# Fitting a minibinder to a MOSC domain protein

A leucine sits in a surface loop of the target, a MOSC domain-containing protein from Pseudomonadota. Beside it lies a glutamate, and farther across the site, arginines border a nonpolar patch.

Target sequence: MRGTVVALATRAPASALPLRVPTVQAVAGRGLDGDRHADPHSPRQLLLAGSAAYDDLGLPPLALRENLLVDVDTVGLESGMLLAVGLEAVLRLSFQCEACGALDARHPGLARAIGARRGILARVVQGGAIREGDPVRILDRRMAPMAEDWRERVLQVLDAAPPGMVVDYATLARLAGIQSTYCRAFPRLLASRGYAGRAVPARSASPAPRWAGAGLWD

Starting 88-residue minibinder: MKEKKLKEKIEELIKKLEKNPKLGIPAQVREFYKILKEFNLSEEFVNKMLDKLILIFIDFNKGKISKEEVKKRIRELAKEIWEEAKKQ

In silico complex, binder last:
């Protein structure tokens, strides 16, 4: 499968809205330079959306808040796929982005209408410049997939932690790509799955060394 | 004549990898692309070779293969390029 970068956008940390840009620097293990989602811990460094969704639904520019608009349908893309973008950048696909009510705040009814075409999240595996018009190619290689279910993804993160180390709840949520509000579920989830004590609240008195998890998904 | 030139350019690329590790993989892929463009090769074949080189570098950066294995695989790509170029 081969596609093209139709458009690029970034959102600076202080900006309310993303802005279209003609080029951006992808930074290995970190994300897009200058973008608010750049984070070495996160599986959500950037979002890809398909241009067909915009055409089919008549959406205004950046309605999905994507970083890369591509002329490839994102619904069929899977976690662990590697995408070469231009000659330089390589992305690993993380998991499909959920269409949630936040979309409806700006575009009534969009969450329901967009469904599975909300886009797919990714990390930067190899850095370099990405430009409008760059070819997008799926490489004949996959990395290990990230679980689509967030509960399984949390356990996946803990399975990667070095023996004897624990992960604090905030770091665990960041690595799993979920909001901090999900941390309320961690004690019960971990206990029920045999992971009790593998993660701790930030203020825990636990003497176990804490794993920061940077580079986990590289 | 062409085969000899291809081998020379490939060895120069390999030498740059050893000599200037700070150049980074994107620069090496770009140099390899320039080599490919000197032959009358289909876009599909060029993209196939670029993808193979990119994957070699990913494996190296992840520690899956040695620097010597990288060199071996790049030389194998050179053989593939020449075999395709002979078909013209």
């Amino acid at each position: 499968m081969r596609g093209t970068v139709v458009a690029l956008a970034t959102r600076a940390p202080a900006s309310a809205l993303p802005l279209r840009v003609p080029t951006v620097q992808a930074v290995a293990g970190r994300g897009l330079d200058g973008d608010r989602h750049a984070d070495p811990h996160s599986p959500r460094q950037l979002l890809l959306a398909g241009s067909a969704a915009y055409d089919d639904l008549g959406l205004p520019p950046l309605a999905l808040r994507e970083n890369l608009l591509v002329d490839v349908d994102t619904v069929g893309l899977e976690s662990g796929m590697l995408l070469a973008v231009g000659l330089e950048a390589v992305l690993r696909l993380s998991f499909q982005c959920e269409a949630c009510g936040a979309l409806d705040a700006r575009h009534p009814g969009l969450a329901r209408a967009i469904g599975a075409r909300r886009g797919i999240l990714a990390r930067v595996v190899q850095g370099g410049a990405i430009r409008e018009g760059d070819p997008v190619r799926i490489l004949d290689r996959r990395m290990a997939p990230m679980a689509e279910d967030w509960r399984e993804r949390v356990l996946q993160v803990l399975d990667a932690a070095p023996p004897g180390m624990v992960v604090d709840y905030a770091t665990l949520a960041r690595l799993a790509g979920i909001q901090s509000t999900y941390c309320r579920a961690f004690p019960r989830l971990l206990a029920s799955r045999g992971y009790a004590g593998r993660a701790v609240p930030a203020r825990s008195a636990s003497p176990a060394p804490r794993w920061a998890g940077a580079g986990l998904w590289d | 004549m062409k085969e000899k030139k291809l081998k020379e350019k490939i060895e120069e690329l390999i030498k740059k990898l050893e000599k200037n590790p700070k150049l980074g993989i994107p620069a090496q892929v770009r140099e390899f692309y320039k080599i490919l463009k000197e032959f009358n090769l289909s876009e599909e074949f060029v993209n196939k070779m670029l993808d193979k080189l990119i994957l070699i570098f990913i494996d190296f950066n992840k520690g899956k293969i040695s620097k010597e294995e990288v060199k071996k695989r790049i030389r194998e790509l050179a053989k593939e390029i020449w075999e395709e170029a002979k078909k013209q």

The structures here are computed, and every verdict on binding is a prediction drawn from a modelled interface, not a measurement. The binder meets the target through helices 2 and 3. Each candidate mutates the incumbent, the best binder so far.

## 1. A27K and E43Q

Binder residues Ala27, in helix 2, and Glu43, in helix 3, make no steady target contact. Do A27K and E43Q give the target a stronger partner?

Yes, a stronger partner is predicted, and both mutations carry forward. Lys27 finds no steady contact, while Gln43 grazes target Arg2. These contacts explain little, and neither mutation can be credited alone.

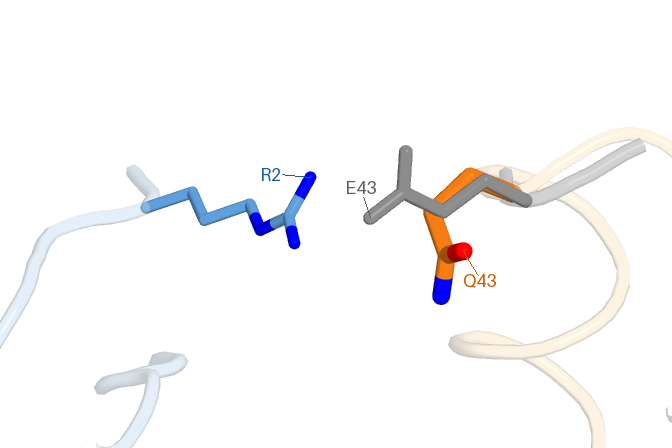
E43Q near target Arg2, with the old side chain gray, the new one orange and the target residue blue. The close-ups each come from a single predicted structure, whose polar contacts are dashed; the text counts only contacts that most of the models share.

## 2. P26E and D51E

In helix 2, Pro26 rests against target Glu88. In helix 3, Asp51 forms a salt bridge with target Arg137 and touches Leu139. Do P26E and D51E reduce affinity?

Yes, predicted affinity falls sharply. Glu51 keeps both contacts. Glu26 touches target Leu87 and pairs with Arg131, but sits against the negative Glu88, which loses its bridge to binder Arg30. Repulsion may contribute, though neither mutation is isolated.

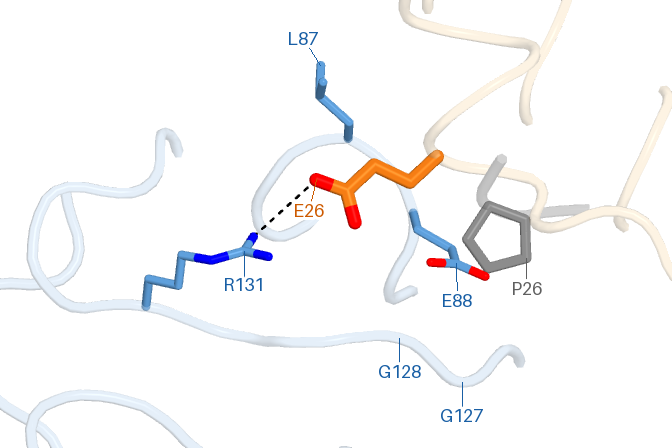
P26E with target Leu87, Glu88 and Arg131.

## 3. I25L

Ile25, in helix 2, only brushes target Gln126. Does I25L weaken the interaction?

Yes, the modelled interaction weakens greatly. Leu25 has no steady contact, and binder Arg73 comes near the like-charged target Arg141. The altered side-chain shape may change how the binder sits.

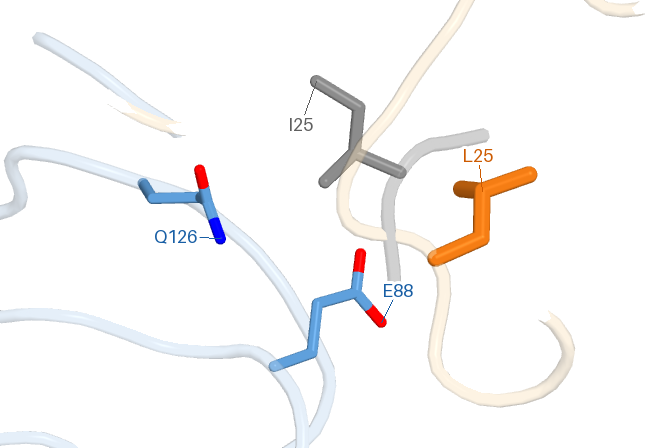
I25L with target Glu88 and Gln126.

## 4. Q43Y and D59Y

Gln43 grazes target Arg2, while Asp59, farther along helix 3, pairs with target Arg141. Do Q43Y and D59Y make a stronger partner than the incumbent?

No, a far weaker one is predicted. The binder cannot be placed reliably, so its new contacts are unknown. Losing the charge at position 59 is one possible cause.

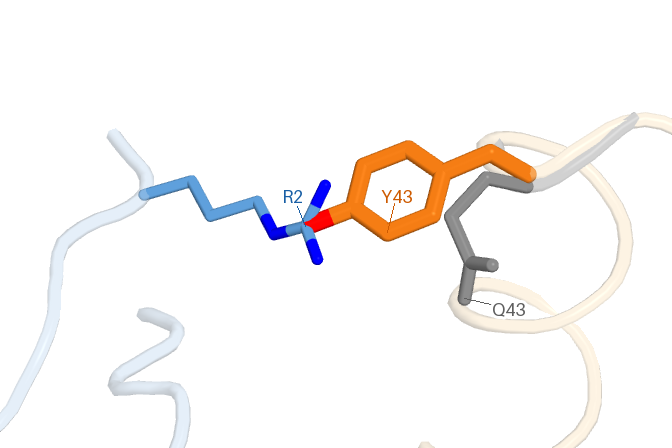
Q43Y laid onto the incumbent's pose, near target Arg2.

## 5. P26N and L55Y

Binder Pro26 touches target Glu88, and Leu55, in helix 3, lies against target Leu139 and Arg141. Do P26N and L55Y lower affinity?

Yes, computed affinity drops steeply. Both new residues keep those contacts and add hydrogen bonds to the target backbone: Asn26 at Gly127, Tyr55 at Asp140 and Arg141. However, binder Val29 leaves target Leu87, and binder Ile58 shifts from target Val90 to Val125. The bonds may not repay the disturbed packing.

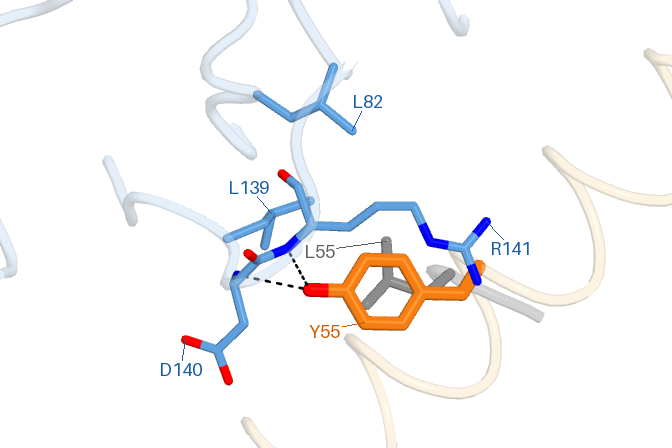
L55Y with target Leu139, Asp140 and Arg141.

## 6. I58Y

Ile58, in helix 3, nestles against target Val90. Does I58Y loosen the interaction?

Yes, it is predicted to loosen considerably. Tyr58 meets target Leu82 instead, and binder Asn47 loses touch with target Arg137. The ring may be too bulky for isoleucine's place.

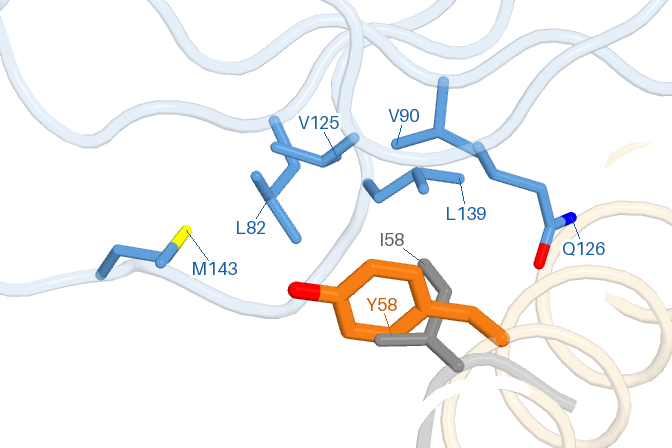
I58Y with target Leu82, Val90 and their neighbours.

## 7. L55Q

Binder Leu55 contacts target Leu139 and Arg141. Would you expect L55Q to give a stronger partner?

No, the prediction is a much weaker one, with no dependable binding arrangement. A polar amide probably substitutes poorly for leucine against target Leu139.

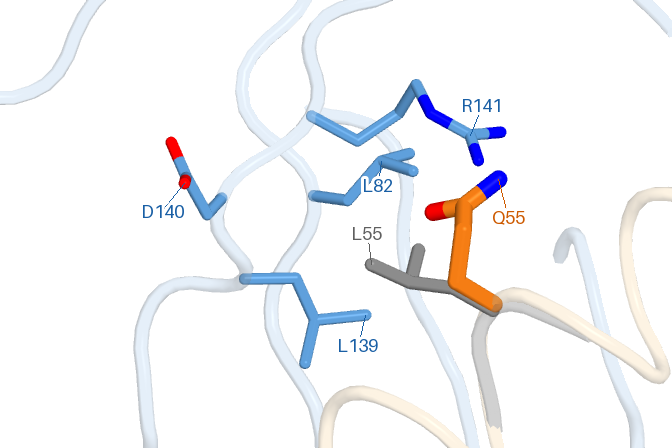
L55Q laid onto the incumbent's pose, near target Leu139 and Arg141.

## 8. D59E

Binder Asp59 forms a salt bridge with target Arg141. Does D59E reduce affinity?

Yes, predicted affinity decreases greatly. Glu59 keeps the bridge, so the contacts do not explain the loss. Its longer, more flexible side chain may be costlier to hold in place.

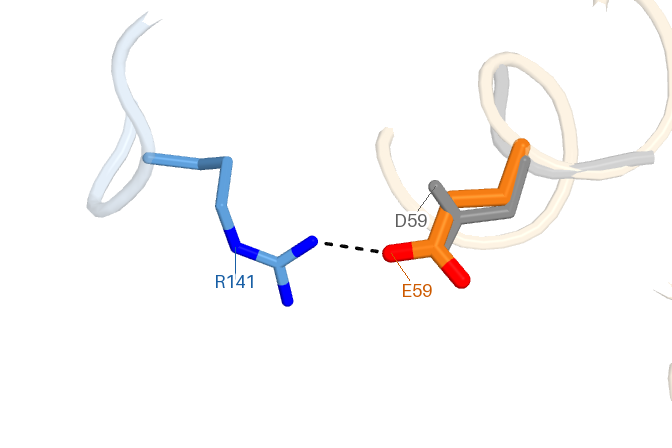
D59E with target Arg141.

## 9. D51G

Binder Asp51 pairs with target Arg137 and touches Leu139. Does D51G weaken the interaction?

Yes, the modelled interaction is far weaker. Gly51 loses the bridge and only skims target Leu139. Binder Arg30 also loses its bridge to target Glu88, and binder Tyr33 leaves target Leu87, suggesting that Asp51 helps seat both helices.

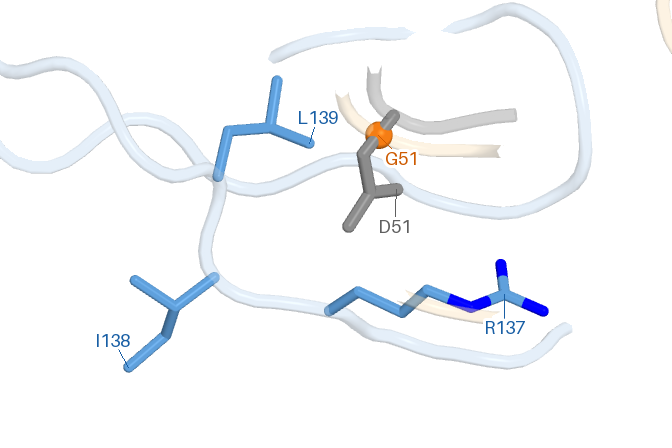
D51G with target Arg137, Ile138 and Leu139.

## 10. P26N and I54M

Binder Pro26 touches target Glu88, while Ile54, in helix 3, brushes target residues including Ala84, Leu87 and Val90. Do P26N and I54M yield a stronger partner?

No, a weaker one is predicted. Asn26 hydrogen-bonds to target Glu88, and Met54 settles against target Ala84 and Glu88. Proline's rigidity may be worth more than these gains, although either mutation could be responsible.

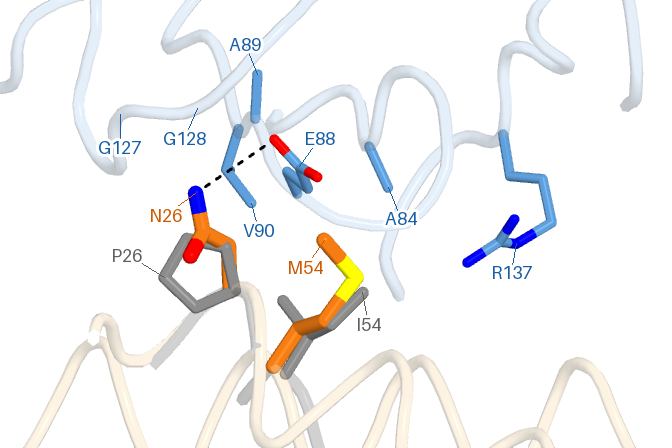
I54M and P26N with target Ala84, Glu88 and Val90.

## 11. N47D

Asn47, in helix 3, leans on target Arg137. Does N47D cost the binder affinity?

No, predicted affinity increases, and this candidate becomes the incumbent. Asp47 stays against Arg137 and gains a salt bridge with target Arg2, which binder Gln43 now contacts more fully. Adding negative charge with little change in size probably suits these arginines.

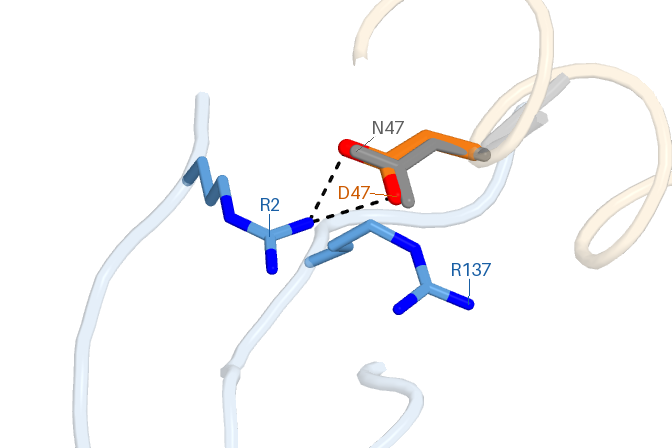
N47D with target Arg2 and Arg137.

## 12. R30L and D51L

Arg30, in helix 2, touches target Leu87 and pairs with Glu88. Binder Asp51 pairs with target Arg137 beside Leu139. Do R30L and D51L weaken the interaction?

Yes, it is predicted to weaken severely, and no reliable complex emerges. Leucine can form neither salt bridge, which plausibly leaves both helices poorly anchored.

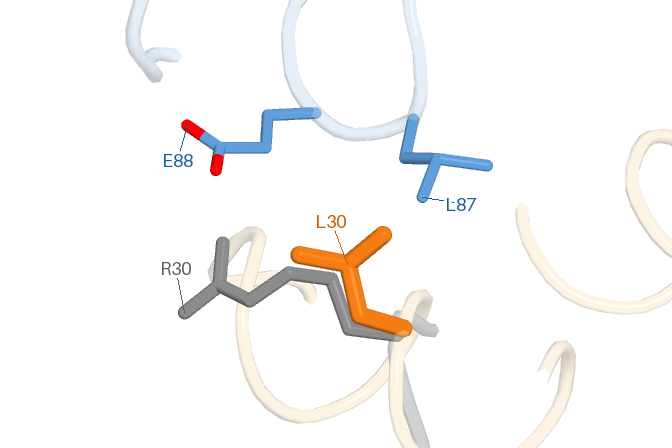
R30L laid onto the incumbent's pose, near target Leu87 and Glu88.

## 13. L50F

Leu50, in helix 3, meets target Leu87. Can L50F give the target a stronger partner?

No, the computed result is a weaker one. Phe50 still meets Leu87, so the contacts offer no clear explanation.

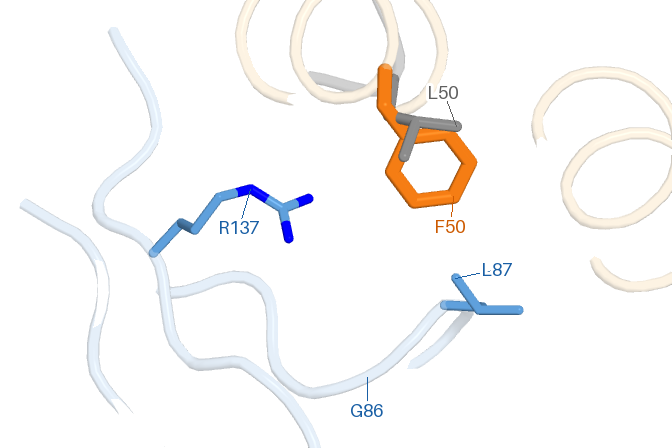
L50F with target Gly86, Leu87 and Arg137.

## 14. D51V

The incumbent's Asp51 bridges to target Arg137 and rests on Leu139. Does D51V reduce affinity?

Yes, expected affinity falls a long way. Val51 touches both residues but offers no charge. Binder Asp47 takes over the bridge to Arg137, apparently without making up the loss.

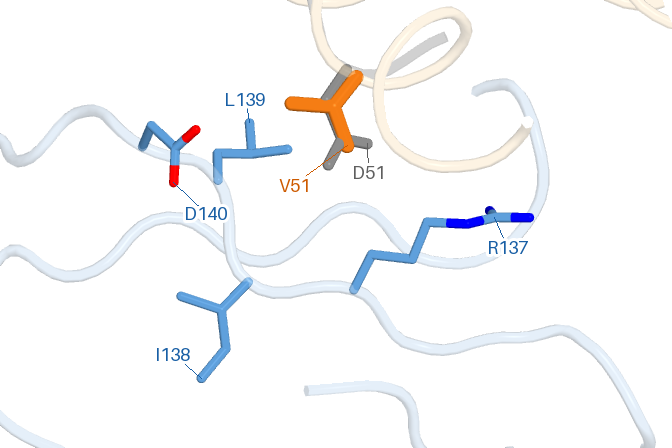
D51V with target Arg137 and Leu139.

## 15. V29D and D51M

Val29, in helix 2, lies against target Leu87, and binder Asp51 engages target Arg137 and Leu139. Do V29D and D51M weaken the interaction?

Yes, the modelled interaction is much weaker. Asp29 only grazes target Leu87 and Glu88, and binder Arg30 and Leu50 leave Leu87. Met51 keeps its neighbours, but the Arg137 bridge passes to binder Asp47. Lost packing and the missing charge at 51 may both matter.

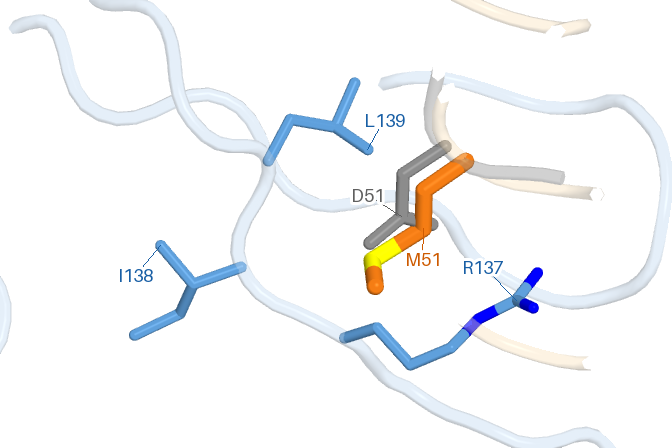
D51M with target Arg137, Ile138 and Leu139.

## 16. I25S

In this incumbent, Ile25 sits against target Gln126. Does I25S make a stronger partner?

No, a far weaker one is predicted. Ser25 holds no steady contact, and binder Arg30 and Leu50 slip off target Leu87. Together with I25L, this suggests that isoleucine's particular shape matters.

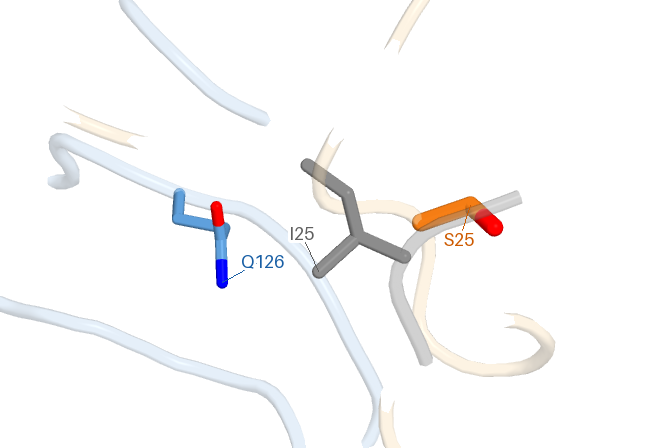
I25S with target Gln126.

## 17. V29Q

Binder Val29 makes a nonpolar contact with target Leu87. Does V29Q reduce affinity?

No, predicted affinity rises, and the mutation is kept. Gln29 hydrogen-bonds to target Gln126 and to the backbone of target Leu87 and Glu88. Its neutral amide, reaching farther than aspartate's charged group, seems to suit this loop, even though binder Leu50 loses contact with Leu87.

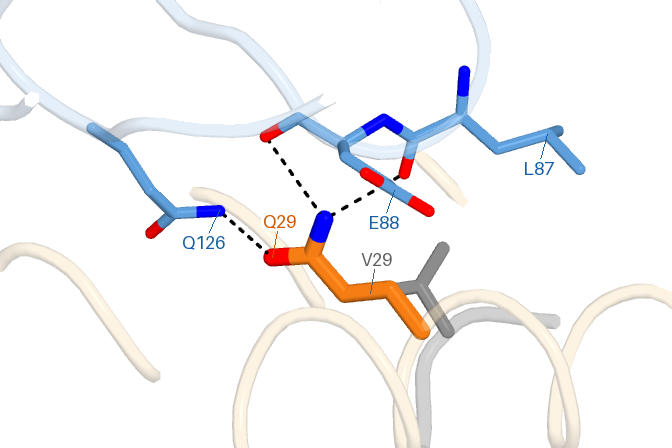
V29Q with target Leu87, Glu88 and Gln126.

## What this target wants

Candidate 17, carrying A27K, V29Q, E43Q and N47D, is the best overall and is predicted to bind far better than the start.

Final sequence: MKEKKLKEKIEELIKKLEKNPKLGIPKQQREFYKILKEFNLSQEFVDKMLDKLILIFIDFNKGKISKEEVKKRIRELAKEIWEEAKKQ

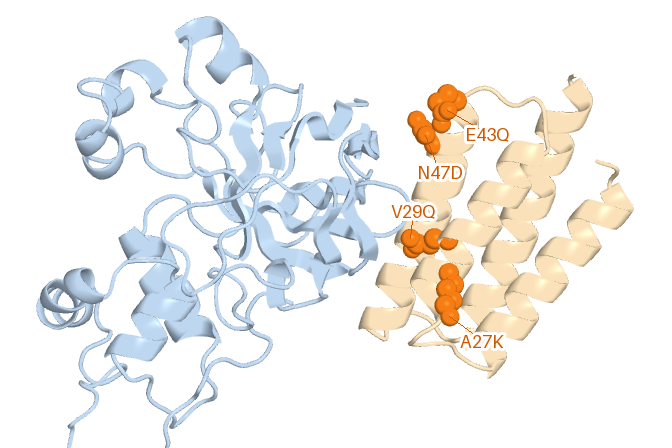
The final complex, with the target pale blue, the binder pale orange and side chains that differ from the start as orange spheres.

On helix 3, the predictions favor aspartates facing the target's arginines: Asp47 for Arg2, Asp51 for Arg137 and Asp59 for Arg141. They also favor aliphatic side chains on the nonpolar patch, with Leu55 against target Leu139 and Ile58 against target Val90.

On helix 2, they favor a close fit around the target's Leu87 and Glu88. Binder Gln29 supplies hydrogen bonds, Arg30 a positive charge, and Pro26 and Tyr33 packing, with Ile25 retained alongside.

The predictions argue against removing the charge at binder position 51, lengthening Asp59, making position 55 polar, or placing aromatic rings at 50 or 58. The added polar contacts they favor are those that leave the existing salt bridges and most of the packing intact.